Substitutions in an antibody Fv against a Burkholderiales cupin domain

The target is an (S)-ureidoglycine aminohydrolase cupin domain-containing protein from Burkholderiales.

Target sequence: MSIQKLESSSVAPTHTLPDWGAVGLPLGEPVCQLRGQKMVLPLNNQPEVGLWECSPGRFRRQVVSAETMHVLSGDAVFTPDGGAPVALCQGDVYFFPANTTGEWEIRSTMRKVYVLFKQD

Starting Fv: VH: EVQLVQSGGDLVQPGGSLRLSCAVSGFDFSNYGMTWVRQAPGRGLEWVSLIENSGFTLYADSVKGRFTISRDNSKNTLYLQMNSLRVEDTAVYYCARLIFDDYSANEFDYWGQGTLVTVSS VL: DIQMTQSPSALSASVGDRVTITCQASQDVKNKFNWYQQKPGKAPKLLIYDANTLHTGVPSRFSGGGSGTDFTFTISSLQPEDIATYYCHQDVFESSTFGQGTKVELK

The site is made largely of β-strands and their adjoining loops. In the starting model, VH Tyr103 lies in a pocket lined by the target's Trp20, Trp52, Tyr114 and Leu116, while VH CDR-H2 faces the target's Leu25 and Arg60. Structures and changes in binding are all computed, not measured. Numbering is sequential along each chain. Binder residues are marked VH or VL, and unmarked residues belong to the target.

Step 1. Changing VH phenylalanine 56 to tyrosine and VH asparagine 106 to aspartate is predicted to be harmless, but no improvement. The CDR-H2 ring still rests on Leu25 but no longer on Arg60. VH Asn106 only grazes Gln62, and the aspartate finds no steady partner. The starting design is retained.

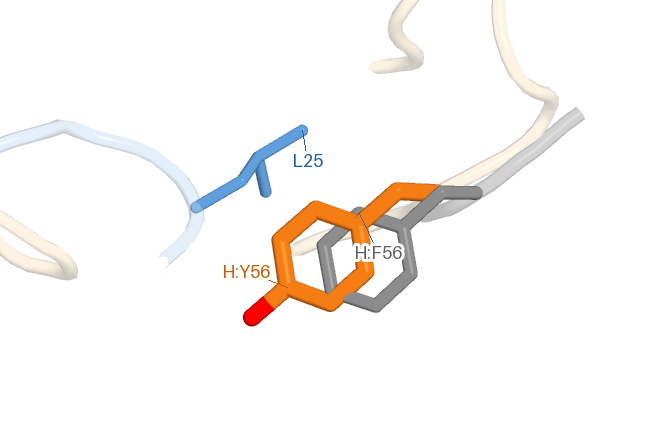
VH phenylalanine 56 to tyrosine beside Leu25, with the old side chain in gray, the new in orange and the target in blue. Dashes in these pictures mark polar contacts in a single prediction; some don't hold up in repeat predictions, and the text doesn't count them.

Step 2. With VH asparagine 31 to histidine and VH tyrosine 103 to lysine, the design is predicted to bind better. VH His31, in CDR-H1, hydrogen-bonds to Asn99 and Gln119. The lysine keeps much of the tyrosine's nonpolar contact in the pocket and replaces a hydrogen bond to Glu67 with a salt bridge, which may offset its nearness to Lys112. Either substitution could be responsible, and both are carried forward.

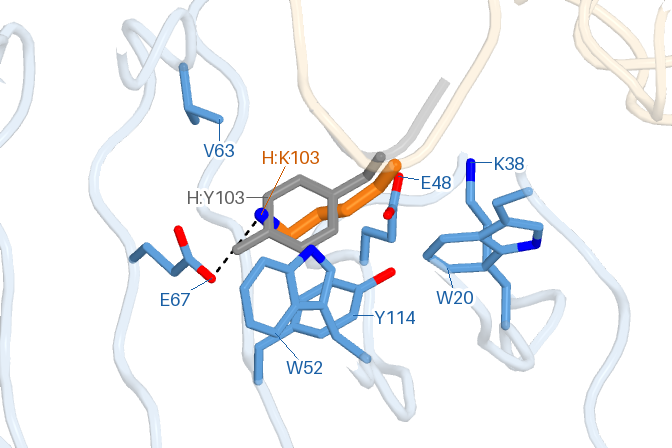
VH tyrosine 103 to lysine, with Trp20, Trp52, Glu67 and Tyr114.

Step 3. VH serine 54 to arginine comes out ahead in the prediction and is kept. This CDR-H2 serine has no steady contact in the best design so far, whereas arginine reaches Arg60 and Asp81. Neighboring VH Asn53 also gains hydrogen bonds to Arg60 and Thr101. The added contact and the nearby acid plausibly outweigh having two arginines close together.

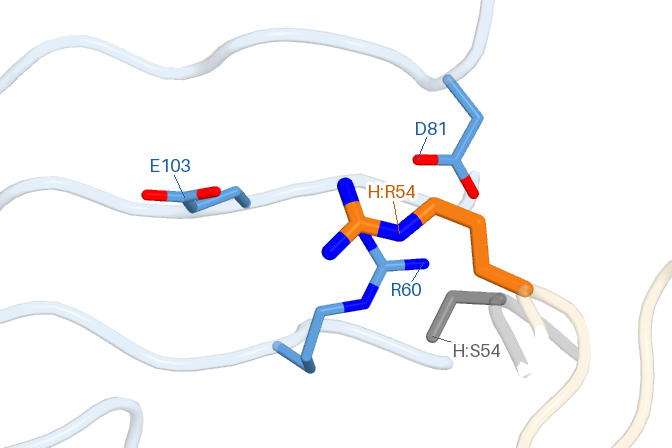
VH serine 54 to arginine, with Arg60, Asp81 and Glu103.

Step 4. VH isoleucine 99 to leucine, VH lysine 103 to tyrosine and VL phenylalanine 93 to alanine together are computed to be highly unfavorable. The tyrosine recovers its original contacts, at the cost of the Glu67 salt bridge. VH Leu99 loses a marginal contact, and VL Ala93 cannot reach Leu25 and Pro26 as the ring does. The pose shifts and the salt bridge from VH Glu52 to Arg60 breaks. No single cause is isolated, and all three are discarded.

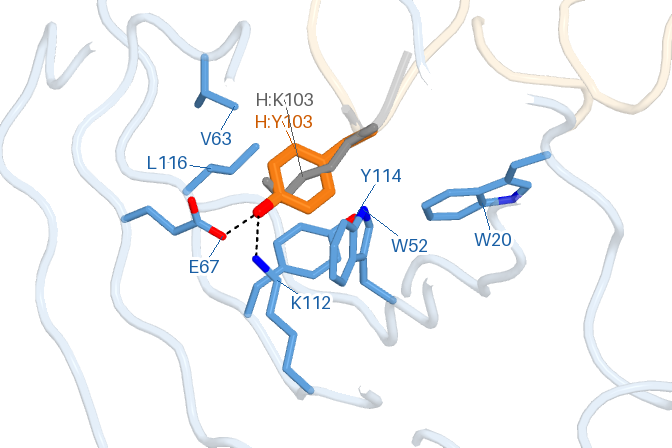
VH lysine 103 to tyrosine, with Trp20, Trp52, Glu67, Lys112 and Tyr114.

Step 5. The design with VH glycine 33 to leucine, VH leucine 98 to alanine and VH aspartate 102 to isoleucine is expected to be a stronger binder. VH Leu33 lies against Gln62, while VH Ala98 loses a backbone hydrogen bond to that residue. In CDR-H3, an aspartate close to the like-charged Glu67 gives way to an isoleucine nestled among Trp20, Trp52, Tyr114 and Leu116. Nonpolar packing there is a plausible contributor, though it is not tested separately. All three are adopted.

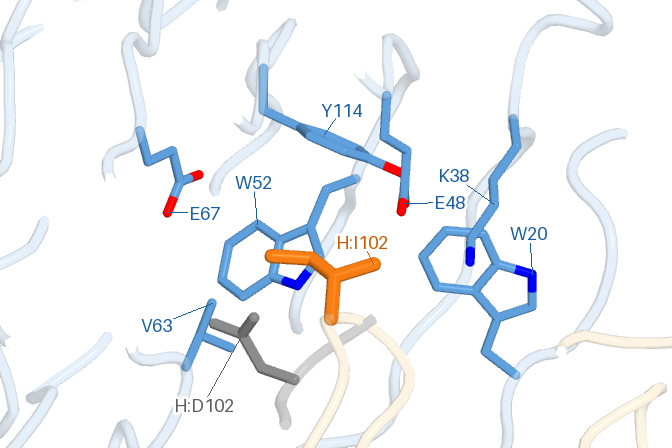
VH aspartate 102 to isoleucine, with Trp20, Trp52, Glu67 and Tyr114.

Step 6. VH glutamate 52 to tyrosine is predicted to bind much worse. The glutamate forms a salt bridge with Arg60, hydrogen-bonds to Gln62 and touches Leu25; the tyrosine merely leans on Gln62. Since this is the only substitution, the result suggests that the position needs its acid, has little room for a ring, or both. The glutamate stays.

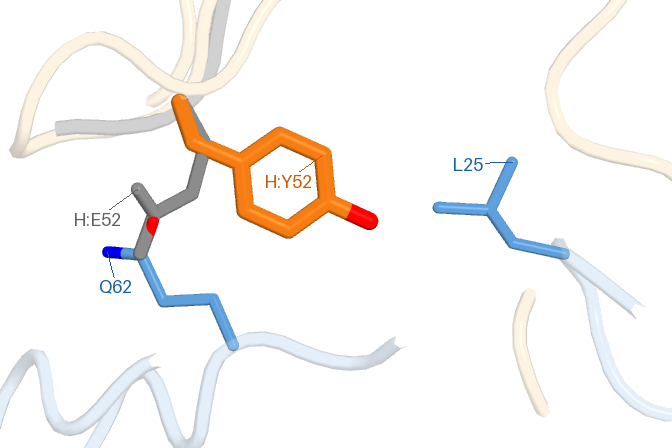
VH glutamate 52 to tyrosine, with Leu25 and Gln62.

Step 7. VH isoleucine 102 to arginine falls far behind in the prediction. The isoleucine sits in the aromatic pocket, but with arginine the complex cannot be modelled reliably, so its contacts are unknown. A long, positive side chain may be hard to accommodate near Arg61 and Lys112. The substitution is dropped.

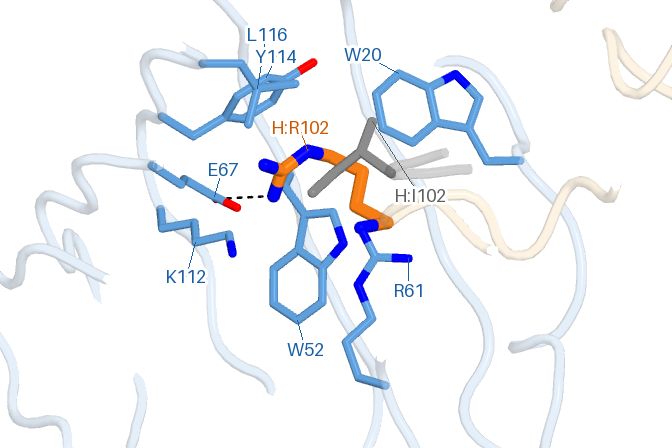
VH isoleucine 102 to arginine, with Trp20, Trp52, Arg61, Lys112 and Tyr114.

Step 8. Combining VH phenylalanine 56 to tyrosine with VH phenylalanine 100 to glutamate is predicted to be helpful. The tyrosine extends its packing from Leu25 to Pro26 and Leu27 and hydrogen-bonds to the Pro26 backbone. In CDR-H3, the glutamate trades packing on Leu25 and Gln62 for a salt bridge with Arg61 and hydrogen bonds to Gln62. The same tyrosine brings no gain in step 1, but its context and contacts differ here, so the credit cannot be divided. This becomes the best design so far.

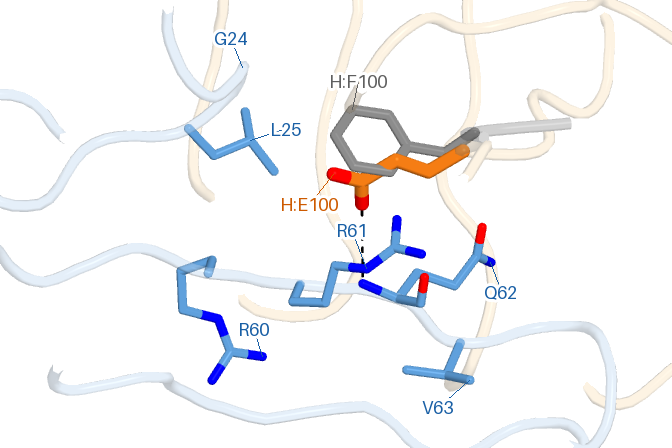
VH phenylalanine 100 to glutamate, with Leu25, Arg61 and Gln62.

Step 9. VH tyrosine 56 to lysine with VH serine 104 to arginine is expected to give a much weaker binder. The lysine only brushes Leu25 and Pro26 and loses the backbone hydrogen bond. Where the serine touches only Val23, the arginine also reaches Phe59 and the Arg60 backbone, but it brings positive charge against Arg61. Lost ring packing, repulsion or both may be responsible, and neither substitution is kept.

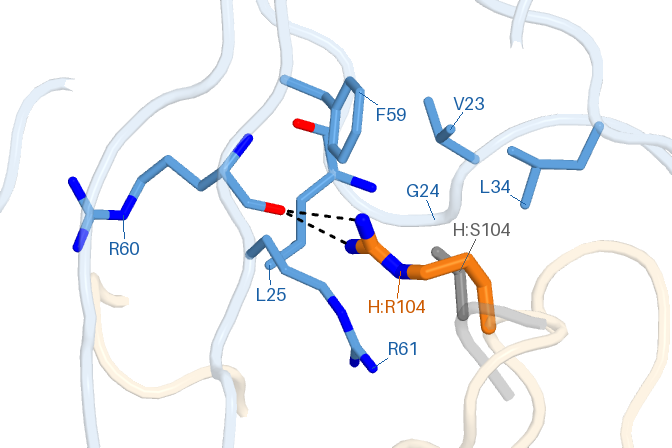
VH serine 104 to arginine, with Val23, Phe59, Arg60 and Arg61.

Step 10. VH histidine 31 to threonine, VH tyrosine 32 to serine and VL phenylalanine 93 to lysine leave predicted binding about the same. The threonine preserves the histidine's contacts with Gln62 and Thr101. The serine gives up Val64 and Asn99, and the lysine keeps Ala22 but not Gly24 or Pro26. VL Glu94 now touches Pro26, perhaps compensating in part. These rings appear replaceable, but the best design so far stands.

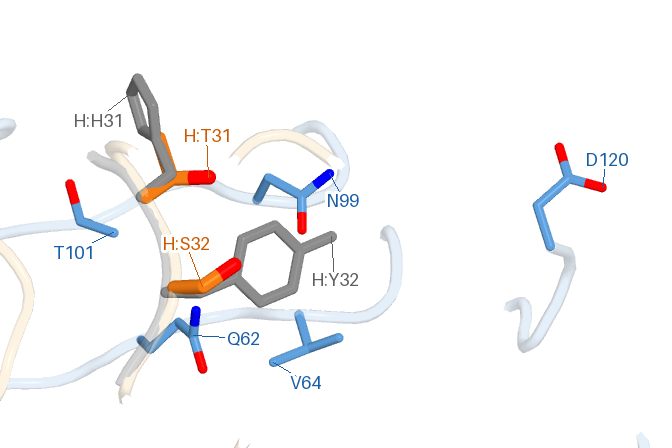
VH histidine 31 to threonine and VH tyrosine 32 to serine, with Gln62, Val64, Asn99 and Thr101.

Step 11. VH isoleucine 102 to glutamate with VH serine 104 to glycine is computed to be neutral. The glutamate loses packing on the two tryptophans and lies near Glu67, but it retains Tyr114 and Leu116 and forms salt bridges with Arg61 and Lys112. The glycine loses Val23. Charge pairing seems able to stand in for some nonpolar contact, although with no net gain the pair is not adopted.

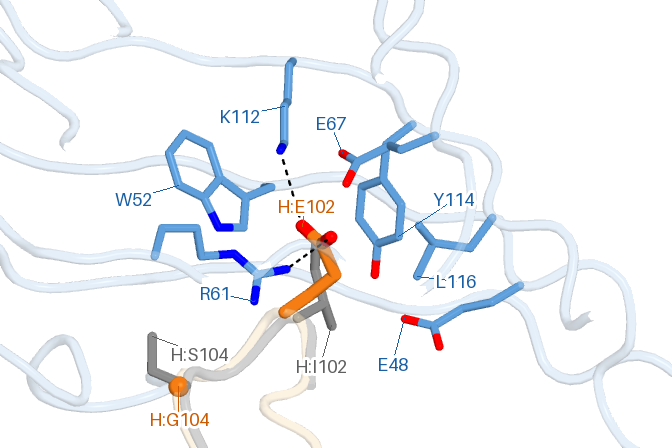
VH isoleucine 102 to glutamate and VH serine 104 to glycine, with Trp52, Arg61, Glu67 and Lys112.

Step 12. VH arginine 54 to leucine, VH tyrosine 56 to aspartate and VL aspartate 50 to tryptophan are together predicted to be very harmful. The leucine still touches Arg60 and Asp81 but lacks the salt bridge that the arginine now makes with Asp81. The aspartate lets go of the Leu25 to Leu27 loop entirely. VL Trp50, in CDR-L2, exchanges a salt bridge with Lys38 for packing on Trp20. Any of these losses could matter, and the set is discarded.

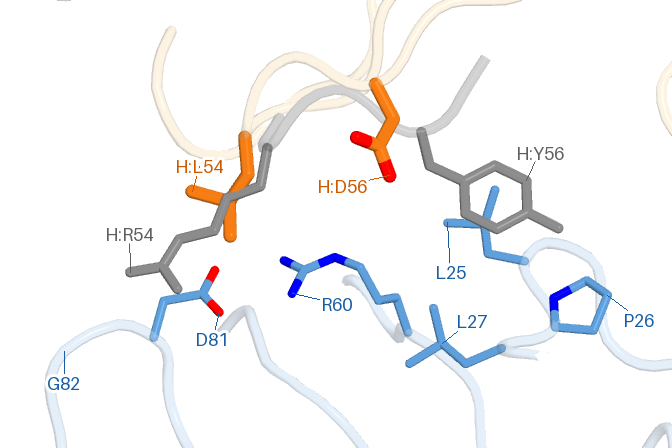
VH arginine 54 to leucine and VH tyrosine 56 to aspartate, with Leu25, Pro26, Leu27, Arg60 and Asp81.

Step 13. VH arginine 97 to leucine makes little difference to predicted binding. Neither side chain, at the base of CDR-H3, has a steady target contact, which probably explains the indifference. The arginine is retained.

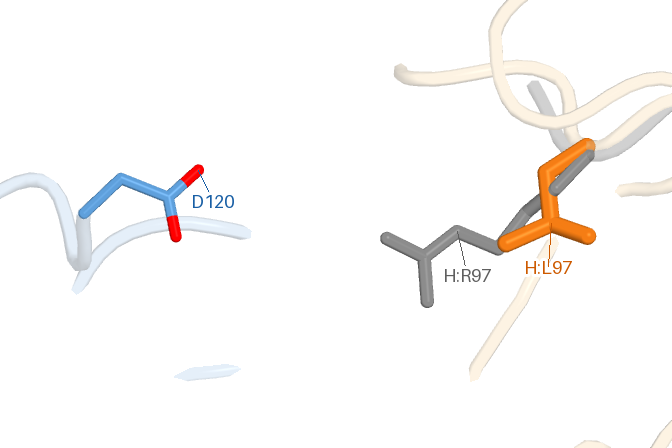
VH arginine 97 to leucine, with Asp120.

Step 14. With VL threonine 53 to asparagine and VL threonine 56 to serine, the design comes out level in the prediction. The asparagine hydrogen-bonds to Asn45 as the threonine does, and the serine adds only a glancing contact with Asp120. These conservative CDR-L2 substitutions are not carried forward.

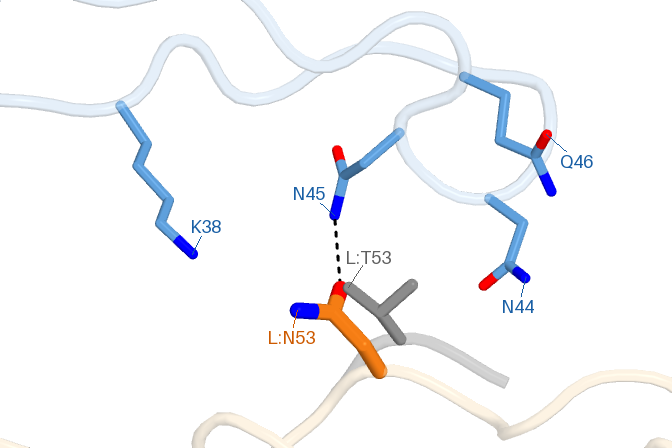
VL threonine 53 to asparagine, with Lys38, Asn44, Asn45 and Gln46.

Step 15. VH aspartate 101 to serine, VH isoleucine 102 to glutamate and VH serine 104 to glycine are predicted to be harmless, without an advantage. The last two behave as in step 11, and VH Ser101 keeps the hydrogen bond to Arg61. That bond uses the binder's backbone, which may be why removing the acid changes little. The best design so far is unchanged.

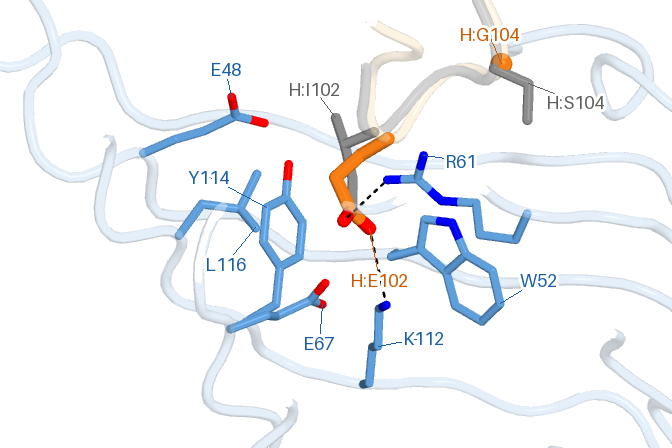
VH isoleucine 102 to glutamate and VH serine 104 to glycine, with Arg61, Lys112, Tyr114 and Leu116.

The best design overall is that of step 8, which is predicted to bind far better than the start and has a confidently modelled interface. It carries VH His31, Leu33, Arg54, Tyr56, Ala98, Glu100, Ile102 and Lys103, with VL unchanged.

Final Fv: VH: EVQLVQSGGDLVQPGGSLRLSCAVSGFDFSHYLMTWVRQAPGRGLEWVSLIENRGYTLYADSVKGRFTISRDNSKNTLYLQMNSLRVEDTAVYYCARAIEDIKSANEFDYWGQGTLVTVSS VL: DIQMTQSPSALSASVGDRVTITCQASQDVKNKFNWYQQKPGKAPKLLIYDANTLHTGVPSRFSGGGSGTDFTFTISSLQPEDIATYYCHQDVFESSTFGQGTKVELK

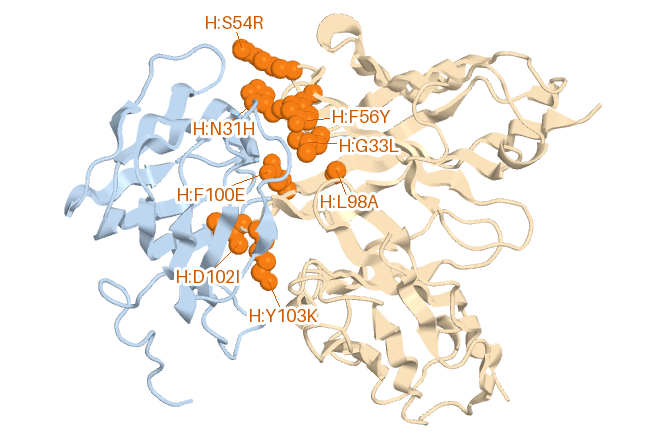
The final complex, with the target in pale blue, the binder in pale orange and the side chains that differ from the start as orange spheres.

The predictions favor a binder whose CDR-H2 and CDR-H3 pair with the target's charges and cover its nonpolar patches. The clearest evidence, from single substitutions, supports glutamate at VH 52 facing Arg60, arginine at VH 54 beside Asp81, and isoleucine rather than arginine at VH 102 in the pocket of Trp20, Trp52, Tyr114 and Leu116. Glutamate is also tolerated at VH 102 alongside VH Gly104. Combined substitutions point, less firmly, to an aromatic ring at VH 56 on the Leu25 to Leu27 loop, glutamate at VH 100 against Arg61, and lysine at VH 103, which ends up beside Trp20. VL Lys30 and VL Asp50 add modelled salt bridges with Asp19 and Lys38, while VH 31, 32, 97 and 101 and VL 53 and 56 appear more permissive. The predictions argue against tyrosine at VH 52 and arginine at VH 102 and, more tentatively, against a charged residue at VH 56 or arginine at VH 104 next to Arg61.